Biochemist: The target is a class I glutamine amidotransferase.

Target sequence: MRINVLQHTPNEGPGAIQAWADERGHDFYVYHPYQFGNLPTAAETDLLIILGGPMSPNDDLPWIKQERGLIKALLALHKPIFGACYGAQQIVKTLGYQIGKAPHKEVGWAPVYRQSTAIPGIPEKLDALHWHEEMFEVPHEAQLLFSSDLVRNQGFLLGDNVIGLQFHFEPLADNVREMAVNDDQYPLDHNDLHQTPQEIIDHGVPAENKRAMFNLLDFITK

Starting binder sequence: MELSPEEQERVRRRRVNAIYHLVWDALQAVVDAILRQGTEESVKAYKEFKKFRERVEKALKEAFP

Structural biologist: All the structures and binding outcomes we discuss are computed, not measured.

Biochemist: What does Y20L/Y46L do to the starting binder?

Structural biologist: Predicted binding is reduced. On binder helix 2, Y46 hydrogen-bonds to E178 and N182 of a target helix, whereas leucine has no hydroxyl and reaches only target V181. On helix 1, L20 keeps target F36 but loses H32 and Q35. Either loss could matter, and the starting design remains the current lead.

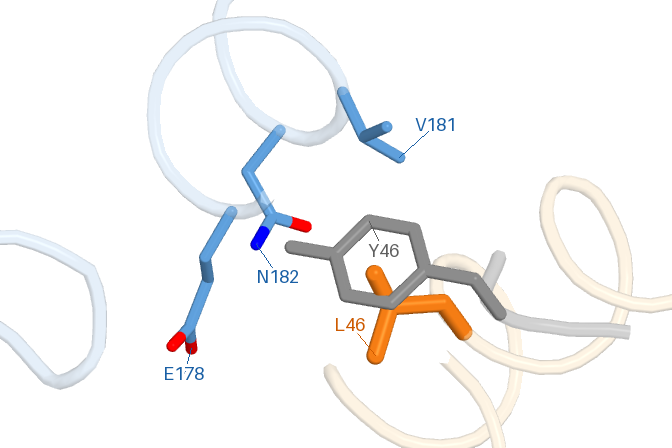
Y46L beside target E178, V181 and N182, with the old side chain gray, the new one orange and target residues blue. Each close-up shows one of several predicted models, with close polar atoms joined by dashes; a bond that most other predictions lack is treated as absent in the text.

Biochemist: How about R14E/H21N, both on helix 1?

Structural biologist: It is a better predicted binder and becomes the current lead. Binder E14 gives up a salt bridge to target E44, now a like-charged neighbor, but escapes repulsion from target R2 and hydrogen-bonds to Y31. Binder N21 preserves the hydrogen bond to target H32 and adds one to the V30 backbone. An amide plausibly suits that strand, though either mutation could be responsible.

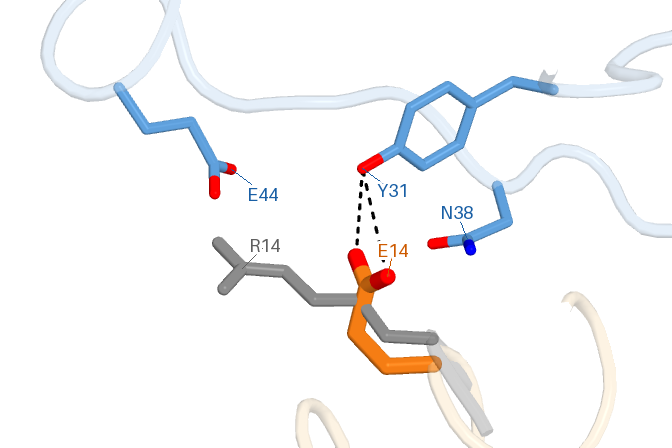
R14E with target Y31, N38 and E44.

Biochemist: And L35E/V43I?

Structural biologist: It underperforms badly in silico. Binder L35 and V43, on different helices, both meet target V181, and L35 also lies against R177 and E178. The variant cannot be placed reliably, so I can only infer that a carboxylate near target E178, or extra bulk near V181, is unwelcome.

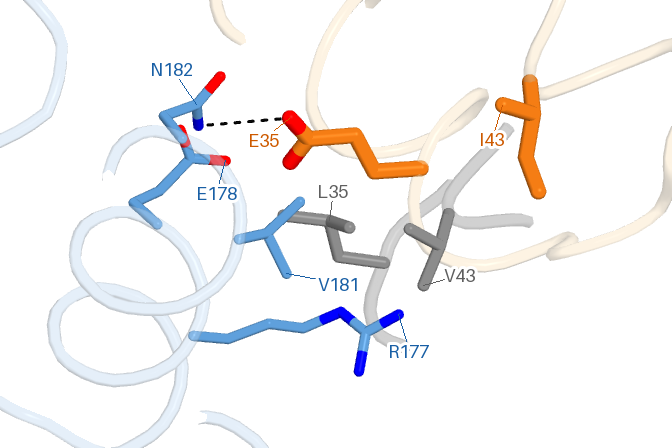
L35E/V43I with target R177, E178, V181 and N182.

Biochemist: What happens with L35Y/E57S?

Structural biologist: Predicted binding is sharply reduced. Binder Y35 retains target R177 and E178 but loses V181, suggesting that the ring fits less well than leucine. On helix 2, S57 touches target Q35 and F36 without glutamate's hydrogen bond to Q35. Binder E14 also lets go of target Y31, so the cost may be distributed.

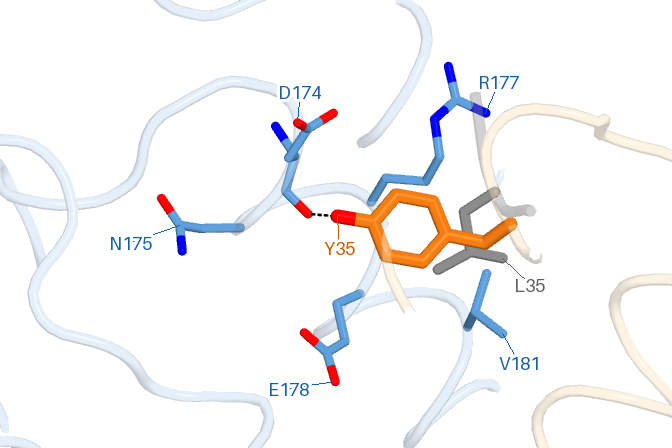
L35Y with target D174, N175, R177, E178 and V181.

Biochemist: How does W24M/Y46R fare?

Structural biologist: It is predicted to be strongly deleterious. In the current lead, binder W24 rests on target loop residues T9, P10 and H32, while binder Y46 engages target E178, V181 and N182. With both rings replaced, no dependable bound arrangement emerges, and I cannot apportion the blame.

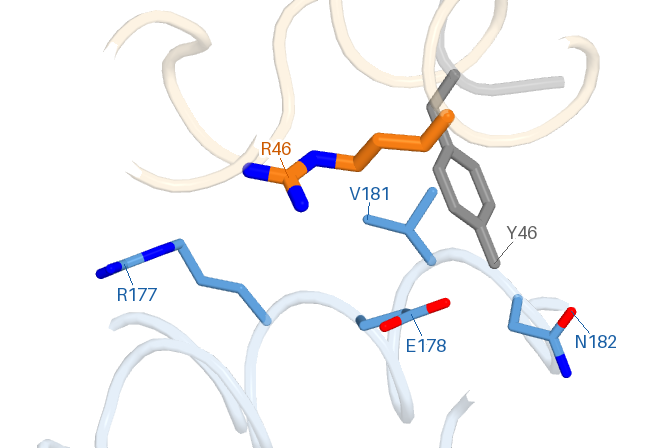
Y46R, overlaid on the earlier design's pose, with target R177, E178, V181 and N182.

Biochemist: What about D32F/K51E?

Structural biologist: Predicted binding is essentially unchanged, so neither is kept. On helix 1, F32 removes a negative charge near target D174 and E178 and still touches D174. Binder position 51, on helix 2, has no lasting target contact with either charge. That apparent repulsion may cost little.

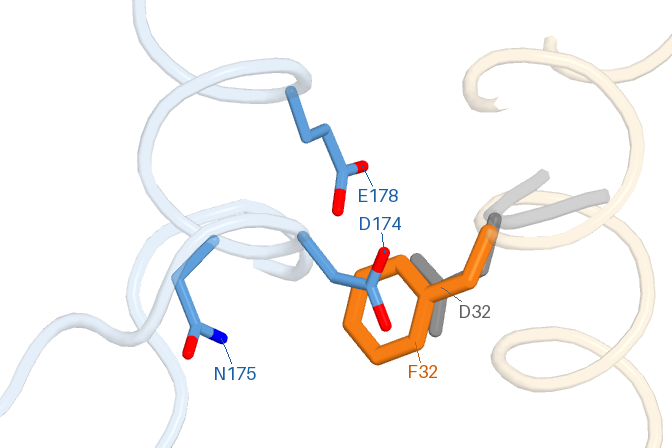
D32F with target D174, N175 and E178.

Biochemist: And N21Y/R36Y?

Structural biologist: That is a much poorer predicted binder. Binder Y21 touches target V30 and hydrogen-bonds to Q18, but forfeits asparagine's bonds to the V30 backbone and H32. Farther along helix 1, Y36 only grazes target R177, and the salt bridge to D174 disappears. The new contacts apparently cannot replace those polar pairings.

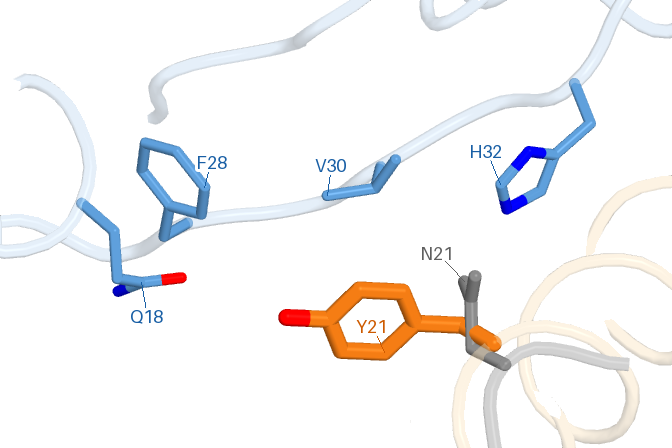
N21Y with target Q18, F28, V30 and H32.

Biochemist: What comes of N17Y/R36A?

Structural biologist: It underperforms severely in silico. On helix 1, N17 hydrogen-bonds to the target's V30 backbone and leans on Y31, where tyrosine may be too large. Alanine also cannot reproduce binder R36's salt bridge to target D174. This is inference from the current lead, because the variant's placement is uncertain.

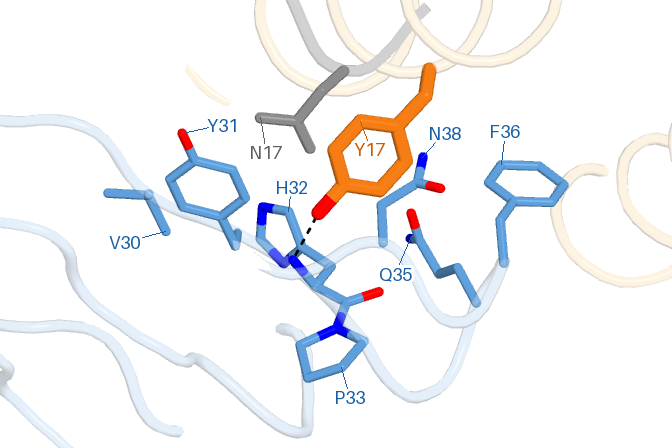
N17Y with target V30, Y31, H32, P33, Q35, F36 and N38.

Biochemist: How about Q28E/Y46M?

Structural biologist: Predicted binding is greatly reduced. On helix 1, Q28 hydrogen-bonds to target E178, whereas glutamate confronts it with a like charge. Binder M46 still touches target V181 and N182 but lacks tyrosine's hydrogen bonds, and binder K50 loses its bond to N182. Both mutations deprive target E178 of a partner, which plausibly explains the drop.

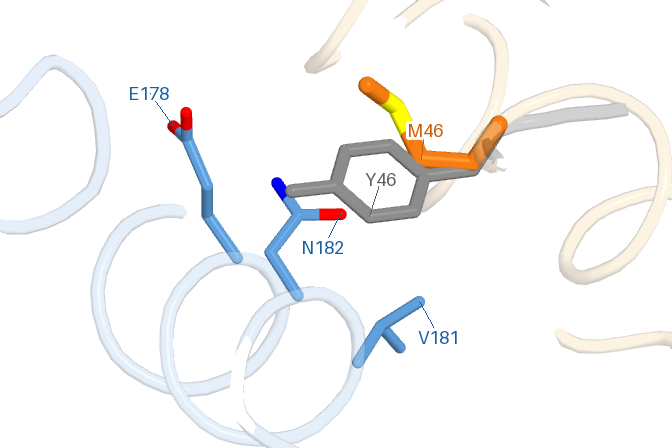
Y46M with target E178, V181 and N182.

Biochemist: What does L35F/R53Y do?

Structural biologist: The pair is predicted to be highly deleterious. On helix 2, R53 lies against target P10 and forms a salt bridge with E178, which tyrosine cannot do. Phenylalanine may also crowd the target helix where binder L35 sits. There is no trustworthy model of this complex to distinguish those explanations.

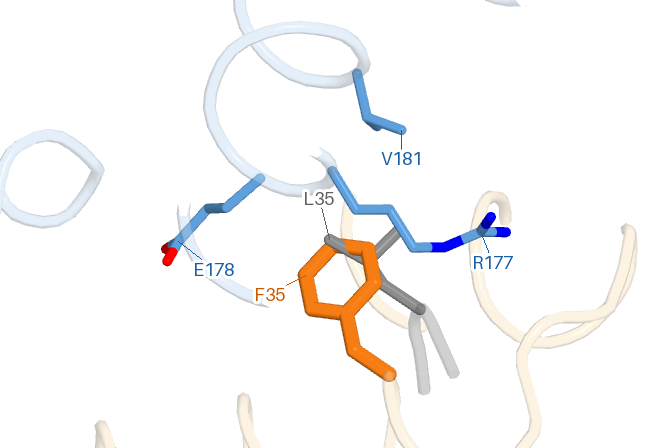
L35F with target R177, E178 and V181.

Biochemist: And N21T/K50S?

Structural biologist: It is a poorer predicted binder. Binder T21 holds the target's V30 backbone but loses H32, while S50, on helix 2, gives up lysine's hydrogen bond to target N182. Both replacements may be too short. Binder E14 also stops packing against target Y31.

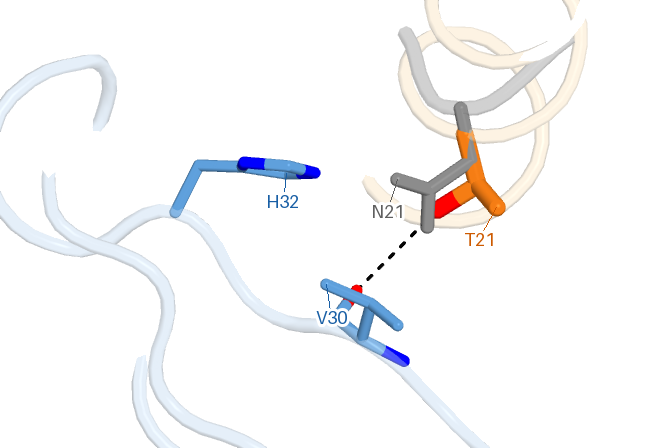
N21T with target V30 and H32.

Biochemist: How does E14H/W24N compare?

Structural biologist: It outperforms the current lead in silico and replaces it. Binder H14 trades target Y31 for Y29 and removes the negative charge near E44. Binder N17 gains hydrogen bonds to target Y29 and the H32 backbone, plus contact with N38. Binder N24 only brushes target P10 and H32, so gains around positions 14 and 17 may outweigh the lost tryptophan packing, though neither mutation is tested alone.

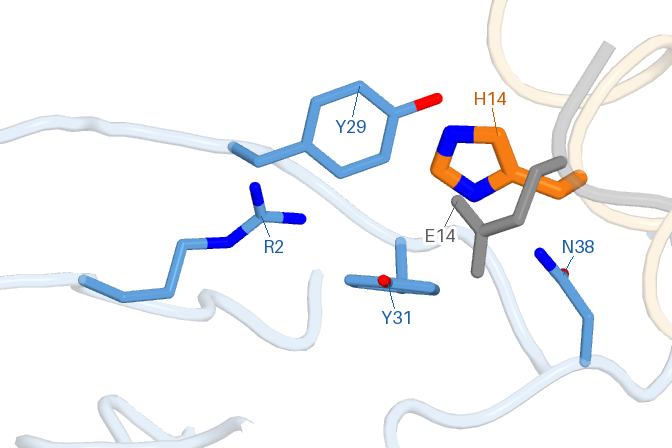
E14H with target R2, Y29, Y31 and N38.

Biochemist: What about N24W/E57F?

Structural biologist: Predicted binding is improved, making this the current lead. The restored binder W24 spreads across target Q7, T9, P10, H32, Q35 and F36. Binder F57 gives up a hydrogen bond to target Q35 and packs against P10, Q35 and F36, so the rings may work together on one patch. Binder Q28 adds a hydrogen bond to the target's P10 backbone, and binder H14 leaves target Y29 to bond with E44. Binder R13 and V16 lose their contacts with target N38 and F36, respectively.

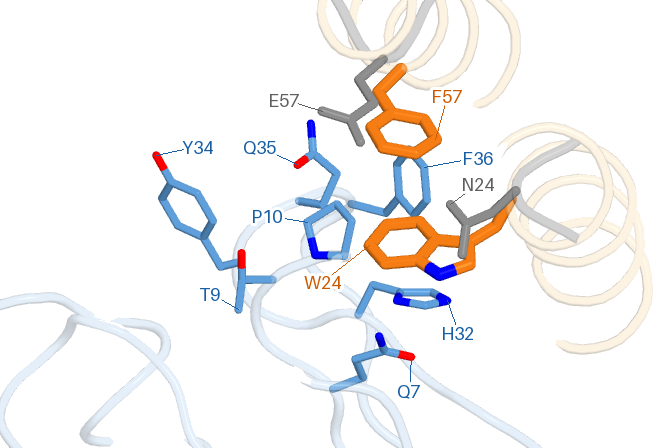
N24W/E57F with target Q7, T9, P10, H32, Y34, Q35 and F36.

Biochemist: What happens with N17E/R36E?

Structural biologist: It is predicted to be deleterious. Binder E17 keeps target Y31 and N38 but loses the V30 backbone bond, perhaps because a carboxylate cannot donate a hydrogen bond. The charge reversal at binder position 36 removes the salt bridge to target D174, and binder H14 loses its bond to target E44.

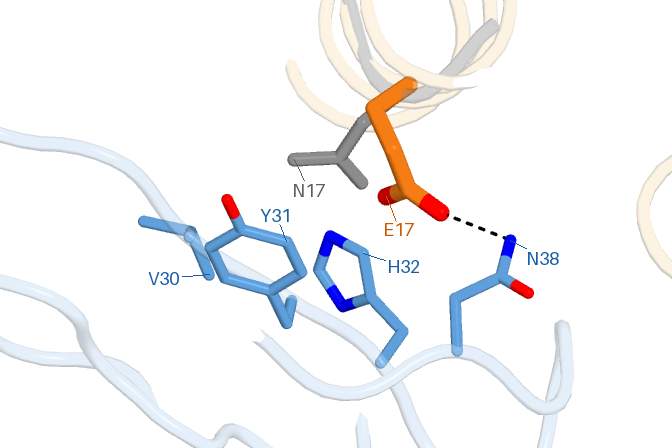
N17E with target V30, Y31, H32 and N38.

Biochemist: And W24Q/R36Y?

Structural biologist: This variant underperforms in silico. Binder Q24 touches target P10 and bonds to its backbone, but covers much less than tryptophan. Binder Y36 rests on target R177 without bridging to D174. Binder H14, N17 and Q28 also lose hydrogen bonds, which added packing by binder R13, V16 and Y20 apparently cannot offset.

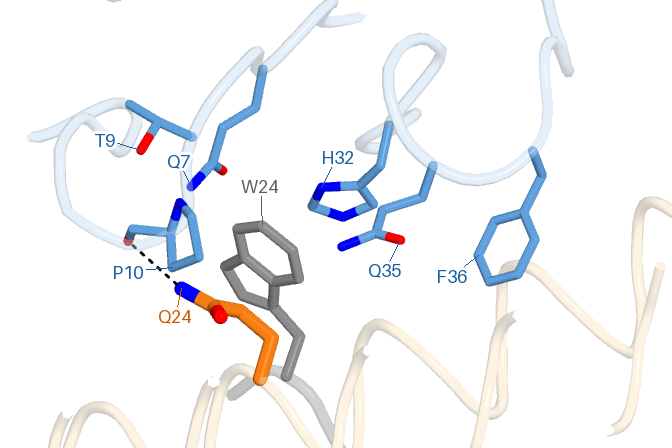
W24Q with target Q7, T9, P10, H32, Q35 and F36.

Biochemist: How does D32F/Q37L fare?

Structural biologist: It is predicted to be about neutral, and the current lead stands. Binder F32 touches target D174, as aspartate does, while position 37 on helix 1 has no persistent target contact either way. This again suggests some tolerance at binder position 32.

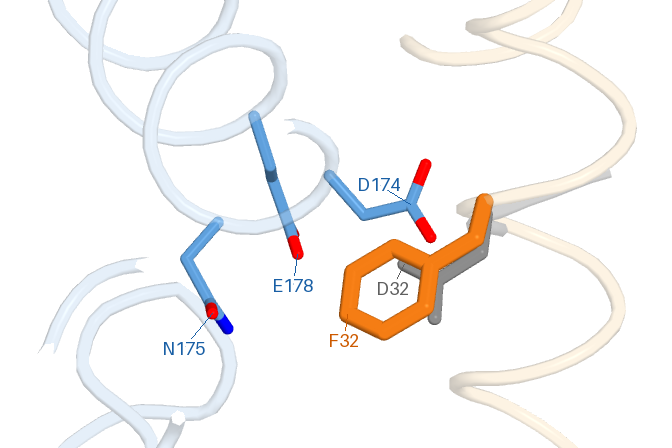
D32F beside target D174, N175 and E178.

Biochemist: Which design is best overall?

Structural biologist: The current lead, which carries R14H/H21N/E57F relative to the start, with W24 restored. It is a far better predicted binder than the starting design, and its interface is modelled with confidence.

Final sequence: MELSPEEQERVRRHRVNAIYNLVWDALQAVVDAILRQGTEESVKAYKEFKKFRERVFKALKEAFP

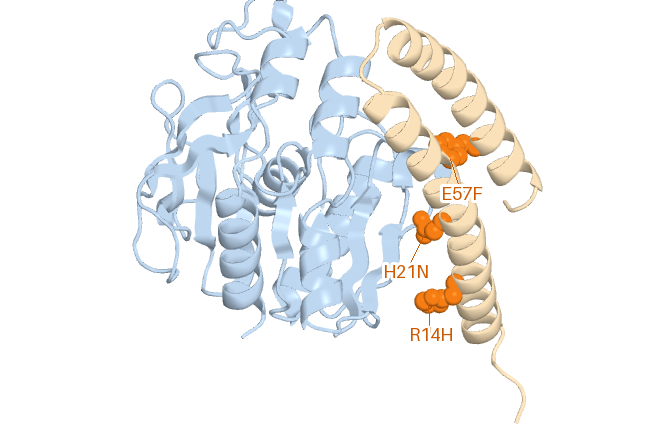
The whole final complex, with the target pale blue, the binder pale orange and side chains that differ from the start as orange spheres.

Biochemist: So what does this target want from a binder?

Structural biologist: Because the mutations come in pairs, individual preferences are inferences. Along the target's V30 and Y31 strand, the predictions favor compact amides at binder positions 17 and 21 that hydrogen-bond to the backbone, with histidine at 14 near target E44. Over the target loops bearing P10, Q35 and F36, they favor aromatic binder residues Y20, W24 and F57, although one improved variant does without the tryptophan.

Against the target helix, they favor aliphatic binder L35 and V43 beside target V181, surrounded by hydrogen-bond donors and positive charges. Binder Q28, Y46 and R53 meet target E178, binder Y46 and K50 meet target N182, and binder R36 pairs with target D174.

Binder positions 32, 37 and 51 appear tolerant of the changes tried. The predictions argue against acidic residues at binder positions 17, 28, 35 and 36, against large rings at 17, 21, 35, 36 and 53, and against giving up Y46 or R36.